Client: The target is an ABM domain-containing protein from Burkholderiales: MITFVRRVRMRNGHFDEALRLLRQRVDYLWDQHGLKLELKIRFGGPVGEVALVSHHRDAAELEHLRQKLMFDAGSNQLLRALSEVTLAGETRDEIWMD

The starting antibody Fv, numbered sequentially along each chain, is: VH: EVQLQQSGAELVKPGASVKLSCTASGFTYDLDIIHWVKQRPEKGLEWIGRIFMEERDAKYDPKFQDKATITADTSSNTAYLQLSSLTSEDTAVYYCAGTYGPAFAYWGQGTTLTVSS VL: DIQMTQSPASLSASVGETVTITCRASGNIRILLAWYQQKQGKSPQLLVYNTDNLADGVPSRFSGSGSGTQYSLKINSLQPEDFGSYYCQHNFLLPRTFGGGTKLEIK

Structure prediction before any mutation:
């Protein structure tokens, strides 16, 4: 079991738009790829930090998904929109193993 | 060669149910989603729903949620559309479609369903 | 749910003319817009995906454009084999709704 976590910092003054776009990305990835991506808001830590969490059987499943998303126009369009309301230098990806 | 082969035309009475089939062949891989589309002569194309073939997870347009049931059999690479409580409004051609990315790149030949007394 | 409004509903044109069909979405569909051609008695066929990418085997006289909520299909130098019905469809969120269609008739 592998847990993928993407931590994102929302830009001050843009939390409502950032959360709206993050929700659309969660919905898009579910609708198009069957990916269950959980959105969590961090209490106690950097202001405006959120986490996107997903679970996978192994690293191969995660890598296969990553490659599909790299060429997915809808995913890329949402990431472009998010780049206007998030802090790119603060985005961090983590992989946790059981 | 990629093909979606649909079951043959159906003539059924109101109130009955029918189950249409769509069998995929010739795919190297990527037909993991089958969509169903309804076409009445003057109403254009209507999306009914889709199924993830391996997970057998289906989702529907709300208009069809109480009318349609989409299932799949991965061993035969076949998707099914079951329509219940048939009325004259269900008379249509029904297509299955496979995707290339999000677009409907592969279409079955269509199944004509006629609901008549 | 995102609705697609397609215009015109019907169109008559001569061979060699250029025609444009438009679709408007009720919400941003992020360039995830496809165009289909359907000839009488046949299944739909994909022409354009992701707004401006031609499907394999589609002649270069077809082109798509647009962004956000406004999209178009252009057919340059119309040929006899181009008559039929045309449909747009968004591929963003569920449901994957279609436009109402455009019937293209040759004068």
């Amino acid at each position: 079991m592998i847990t993928f976590v993407r931590r994102v910092r929302m830009r001050n003054g843009h939390f409502d738009e950032a959360l709206r776009l993050l929700r659309q990305r969660v919905d898009y990835l579910w609708d198009q790829h069957g990916l269950k991506l959980e959105l969590k808001i961090r209490f106690g830590g950097p202001v405006g930090e959120v986490a996107l969490v997903s679970h996978h059987r192994d690293a191969a499943e995660l890598e296969h998904l990553r490659q599909k998303l790299m060429f997915d126009a809808g995913s890329n369009q949402l990431l472009r929109a998010l780049s206007e309301v998030t802090l790119a230098g603060e985005t961090r990806d983590e992989i946790w193993m059981d | 060669e990629v093909q979606l082969q649909q079951s043959g035309a159906e003539l059924v009475k109101p109130g009955a149910s029918v189950k249409l089939s769509c069998t995929a062949s010739g795919f190297t891989y990527d037909l993991d989603i089958i969509h169903w589309v309804k076409q009445r002569p003057e109403k254009g194309l209507e999306w009914i729903g889709r199924i993830f073939m391996e997970e057998r997870d289906a989702k529907y347009d709300p208009k069809f949620q109480d009318k349609a049931t989409i299932t799949a059999d991965t061993s035969s690479n076949t998707a099914y559309l079951q329509l219940s409580s048939l009325t004259s409004e269900d008379t249509a051609v029904y297509y299955c479609a496979g995707t290339y990315g999000p677009a409907f790149a592969y279409w079955g030949q269509g199944t004509t369903l006629t609901v008549s007394s | 749910d995102i609705q697609m409004t397609q215009s015109p509903a019907s169109l008559s044109a001569s061979v060699g003319e250029t025609v444009t069909i438009t679709c408007r979405a009720s919400g941003n569909i992020r360039i995830l817009l496809a165009w289909y051609q359907q000839k009488q008695g046949k299944s739909p066929q994909l022409l354009v995906y992701n707004t401006d990418n031609l499907a394999d085997g589609v002649p270069s006289r077809f082109s798509g454009s647009g962004s956000g909520t406004q999209y178009s299909l252009k057919i340059n130098s119309l040929q006899p084999e181009d008559f039929g019905s045309y449909y747009c469809q968004h591929n963003f969120l569920l449901p994957r709704t279609f436009g109402g269609g455009t019937k293209l008739e040759i004068k």

Consultant: Every structure and binding effect here is computed, not measured.

Client: What does heavy-chain R50G+P102L do? R50 grazes target W30 and D31, and P102 grazes target Q32.

Consultant: Predicted affinity falls sharply, and no reliable pose emerges. Losing the arginine or the rigid proline might disturb the binding loops, but the two effects can't be separated.

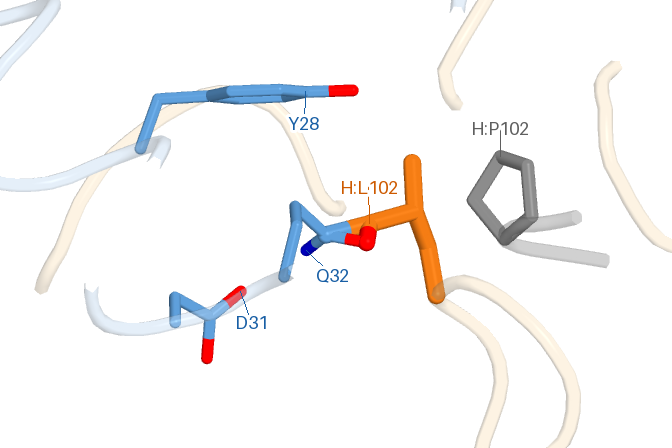
Heavy-chain P102L near target Y28, D31 and Q32, with the old side chain gray, the new one orange and target residues blue. Dashes in these pictures mark polar contacts in a single prediction; the text follows the consensus of the predictions, so the two can differ.

Client: And heavy-chain P102L+light-chain L94E? L94 rests against target D31 and forms a backbone hydrogen bond with it.

Consultant: The complex is predicted to be greatly destabilized, again without a dependable pose. Suspicion falls on the shared P102L, though neither mutant isolates it.

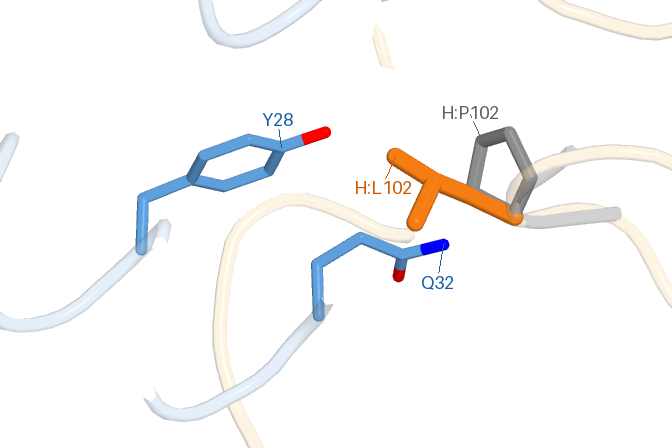
Heavy-chain P102L, overlaid on the earlier pose, near target Y28 and Q32.

Client: What about heavy-chain D32E+light-chain L94D? D32 forms a salt bridge with target K68, while L94 sits against target D31.

Consultant: Predicted affinity rises greatly, and this becomes the template. E32 keeps the salt bridge, and D94 keeps the D31 contacts despite their like charges. Light-chain N91 gains a backbone hydrogen bond to target Q32, light-chain R96 switches its bond from Q32 to the D31 backbone, and light-chain L32 loses target A73. The loops may seat better, but neither mutation can take sole credit.

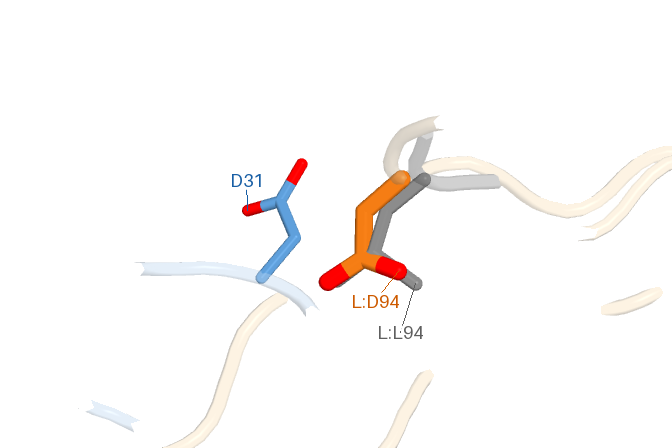
Light-chain L94D beside target D31.

Client: How does light-chain F92M fare? F92, in CDR-L3, lies against target Q24, Y28 and L78.

Consultant: The modelled interaction gets much weaker. Methionine still meets Y28 and L78 but loses Q24. A flexible chain probably covers this helical surface less well than a flat ring.

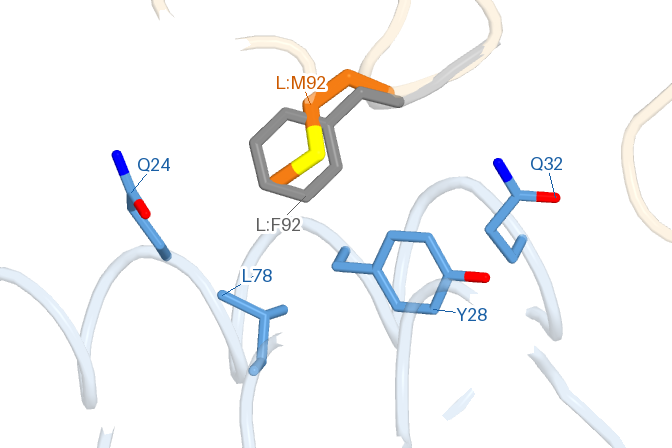
Light-chain F92M among target Q24, Y28, Q32 and L78.

Client: Heavy-chain G101, in CDR-H3, has no lasting target contact. What happens with G101Q?

Consultant: Predicted affinity is essentially unchanged, so the template keeps glycine. Glutamine brushes target F71, and heavy-chain P102 settles against target Q32, apparently to little net effect.

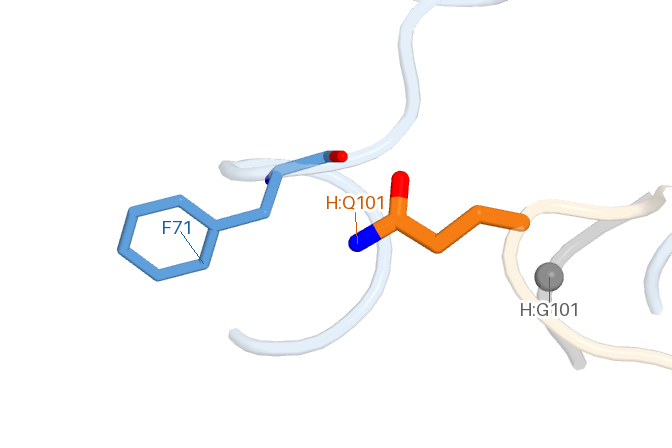
Heavy-chain G101Q near target F71.

Client: And light-chain F92R, replacing the ring against target Q24, Y28 and L78?

Consultant: It is far less likely to bind, by the model, and has no trustworthy pose. A charged side chain presumably suits the largely hydrophobic Y28 and L78 patch poorly.

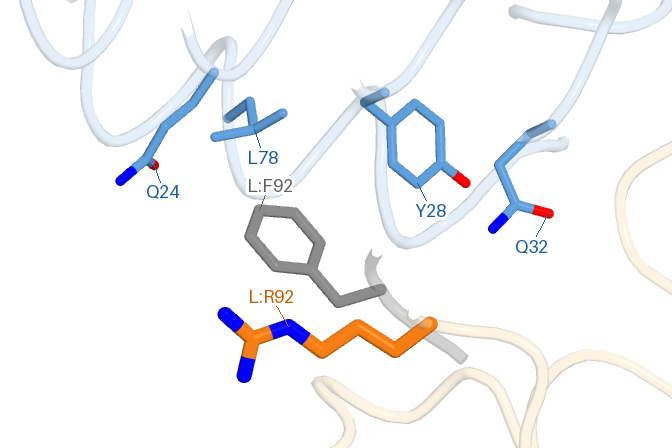
Light-chain F92R with target Q24, Y28, Q32 and L78.

Client: What does heavy-chain P102I do, given that the proline only skims target Q32?

Consultant: It is predicted to destabilize the complex. Isoleucine brushes target Y28, Q32, D72, A73 and G74 without packing firmly, and light-chain R96 regains its bond to Q32. Proline may help shape CDR-H3, which would also fit both P102L mutants.

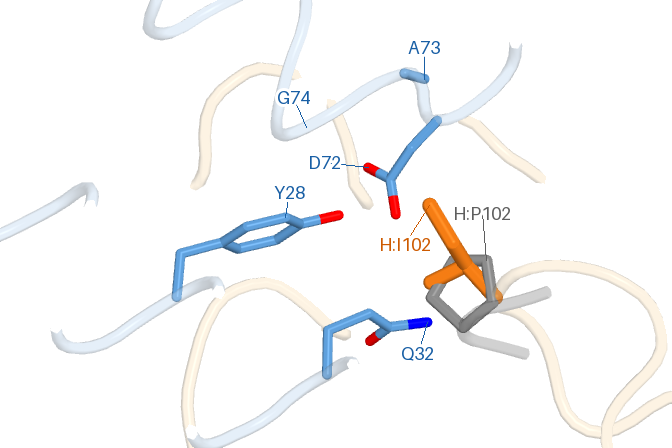
Heavy-chain P102I near target Y28, Q32, D72, A73 and G74.

Client: How about light-chain I31L+F92W? I31 leans on target Q77, and F92 on target Q24, Y28 and L78.

Consultant: The pair is far inferior by the score. Tryptophan keeps all three partners, while leucine hardly reaches Q77. Looser packing or an oversized ring could each be responsible.

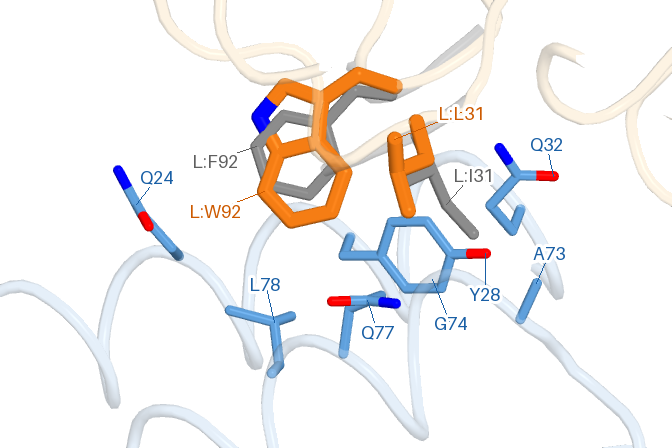
Light-chain I31L+F92W with target Q24, Y28, Q32, A73, G74, Q77 and L78.

Client: Light-chain L32, in CDR-L1, nestles against target Y28 and G74. What comes of L32Y?

Consultant: Predicted affinity drops steeply. The antibody adopts a different pose, with tyrosine against target R66 and D93 and hydrogen-bonded to the latter. The original niche may be too tight for the ring.

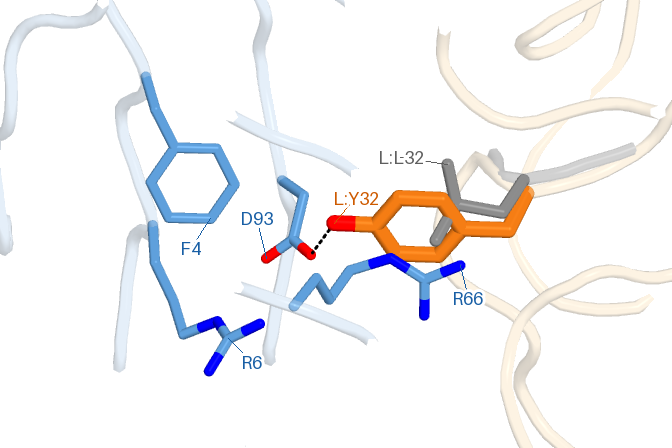
Light-chain L32Y near target F4, R6, R66 and D93, with the old binder overlaid on the new pose.

Client: And light-chain L32S, at that same spot against target Y28 and G74?

Consultant: The modelled interaction weakens greatly. Serine loses Y28 and scarcely reaches G74. Light-chain I31 picks up target A73, and light-chain F92 a backbone hydrogen bond to target Q32, without making up the loss. The niche seems to need a medium-sized hydrophobic group.

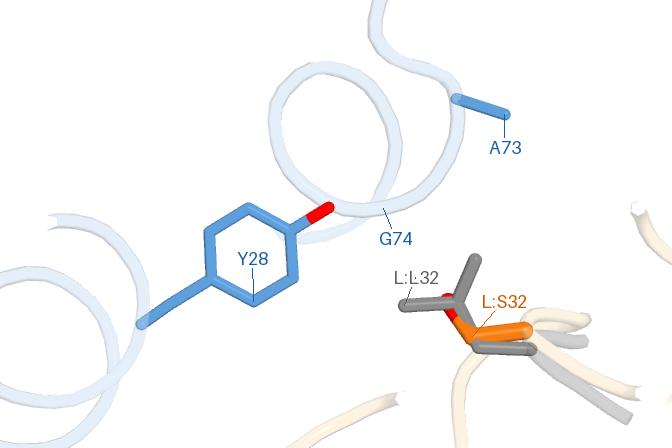
Light-chain L32S near target Y28, A73 and G74.

Client: What about heavy-chain F52W+light-chain D94Y? F52 covers target Q32, H33 and G34, and D94 has its packing and backbone bond with target D31.

Consultant: Together they are predicted to destabilize the complex severely. Tryptophan keeps the same partners, and tyrosine lies against D31, bonding to its backbone. Heavy-chain G101 gains a backbone bond to Q32, but light-chain N91 and R96 lose their hydrogen bonds to the target. Either larger side chain might shift the fit.

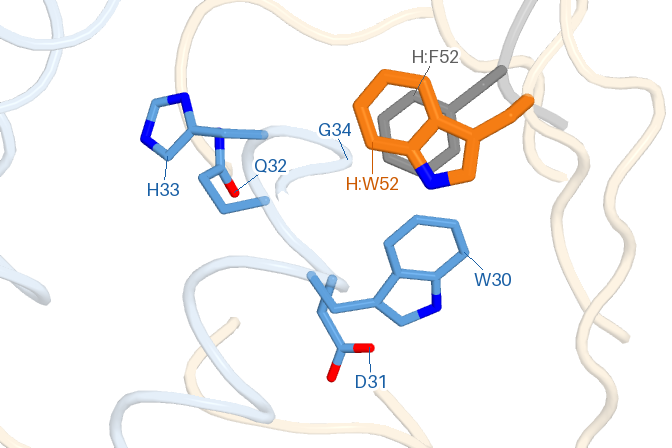
Heavy-chain F52W with target W30, D31, Q32, H33 and G34.

Client: Heavy-chain E55, in CDR-H2, has no consistent partner on the target. What does E55K do?

Consultant: The modelled interaction gets stronger, and this mutant is the new template. Lysine hydrogen-bonds to the backbone of target G34, in a loop. Its amine can donate to a backbone carbonyl, as glutamate's carboxylate cannot, which plausibly explains the gain.

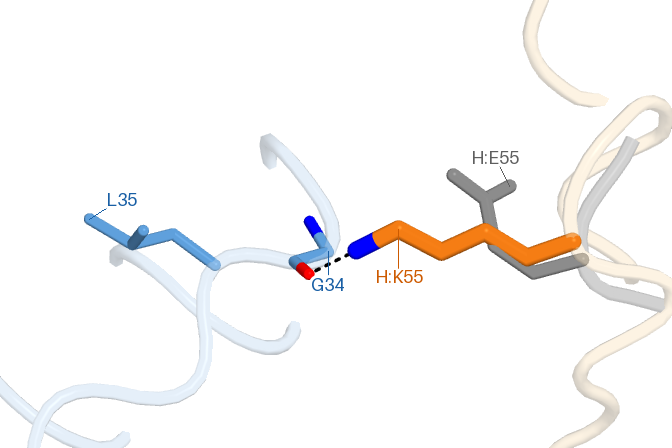
Heavy-chain E55K near target G34 and L35.

Client: And light-chain D94H? The aspartate contacts target D31, with their negative charges close together.

Consultant: Predicted affinity falls. Histidine keeps the packing and backbone bond, but light-chain N91 loses its bond to target Q32, and light-chain R96 moves from the D31 backbone back to Q32. Heavy-chain R50 gains a bond to target W30's backbone, and light-chain L32 regains target A73. Aspartate may favor a better loop arrangement, though the contacts don't settle it.

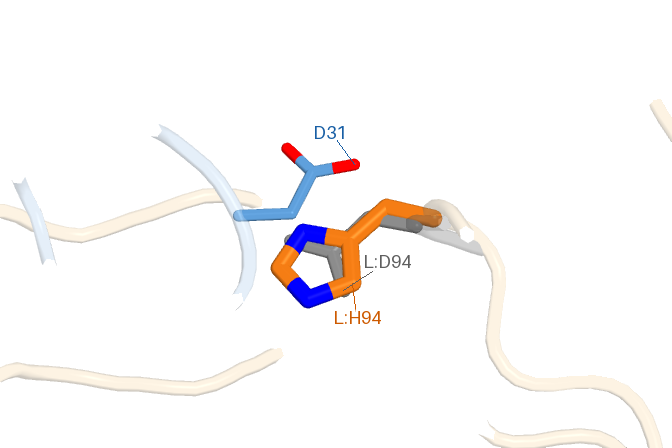
Light-chain D94H beside target D31.

Client: What happens with light-chain R30K? The arginine hydrogen-bonds to target Q24 and lies along target Q77 and L78, near the like charge of target R20.

Consultant: It is less likely to bind, by the model. Lysine retains only the Q77 contact. Arginine's reach and broad guanidinium group probably matter more than charge alone.

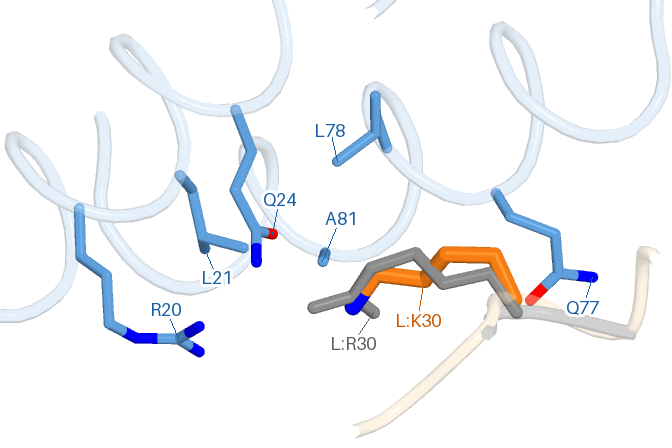
Light-chain R30K with target R20, L21, Q24, Q77, L78 and A81.

Client: Light-chain R96 hydrogen-bonds to the backbone of target D31. How does R96H fare?

Consultant: It is inferior by the score. Histidine loses that bond and merely grazes target Q32, while heavy-chain D57 comes off target W30. A shorter, mostly neutral side chain may be a poor match near acidic D31.

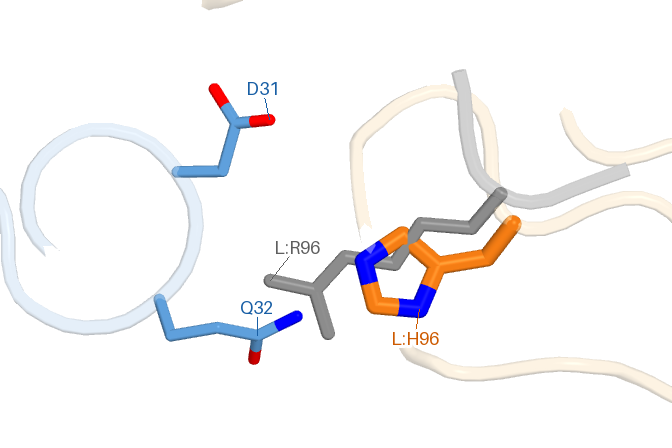
Light-chain R96H near target D31 and Q32.

Client: And light-chain R96K, replacing the same partner of target D31's backbone?

Consultant: Predicted affinity holds about level, and the template keeps arginine. Lysine only brushes target D31 and Q32, and light-chain N91 loses its bond to Q32. Both hydrogen bonds therefore look dispensable here, and a long, positive side chain may be what counts.

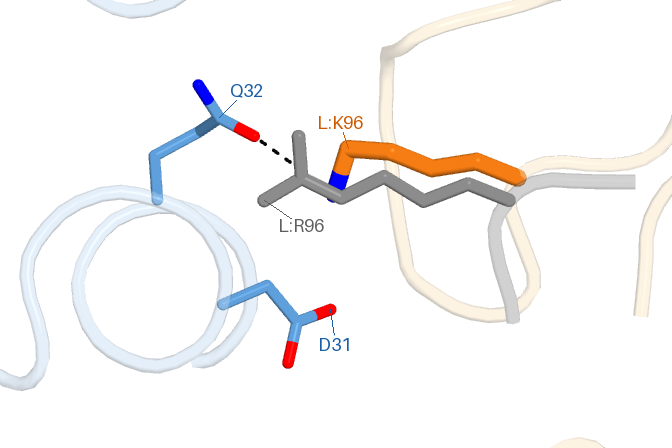
Light-chain R96K near target D31 and Q32.

Client: Which design is best overall?

Consultant: The one with heavy-chain D32E+E55K and light-chain L94D. Its predicted affinity is far above the starting design's, with moderate confidence in the modelled interface.

Its sequence is: VH: EVQLQQSGAELVKPGASVKLSCTASGFTYDLEIIHWVKQRPEKGLEWIGRIFMEKRDAKYDPKFQDKATITADTSSNTAYLQLSSLTSEDTAVYYCAGTYGPAFAYWGQGTTLTVSS VL: DIQMTQSPASLSASVGETVTITCRASGNIRILLAWYQQKQGKSPQLLVYNTDNLADGVPSRFSGSGSGTQYSLKINSLQPEDFGSYYCQHNFLDPRTFGGGTKLEIK

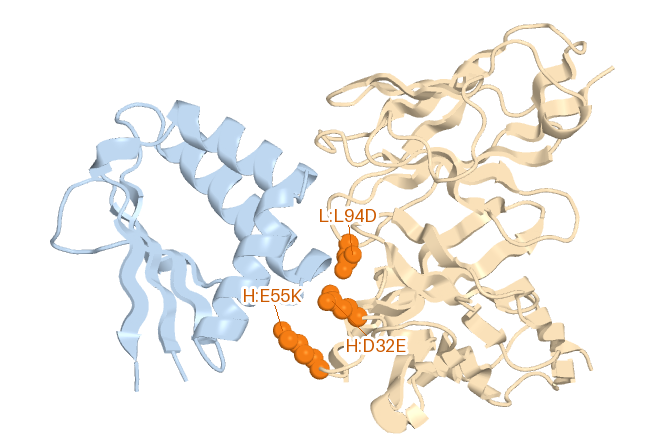
The final complex, with the target pale blue, the binder pale orange and side chains that differ from the start as orange spheres.

Client: So what does this target want from a binder?

Consultant: The predictions favor closely fitted hydrophobic side chains against its helices: phenylalanine at light-chain 92 over target Q24, Y28 and L78, and leucine at light-chain 32 against target Y28 and G74. Light-chain I31 and L93 and heavy-chain F52 add packing, though none is tested alone.

Among polar positions, they favor arginine at light-chain 30 for target Q24, aspartate over histidine at light-chain 94, arginine or lysine at light-chain 96, and lysine at heavy-chain 55 for the target G34 backbone. Heavy-chain E32 and K59 supply salt bridges to target K68 and D31, respectively.

They argue against replacing heavy-chain P102, putting a flexible or charged residue at light-chain 92, and using a much larger or smaller one at light-chain 32. Nearby like charges need not be removed on sight, since the best modelled design keeps them at light-chain R30 and D94.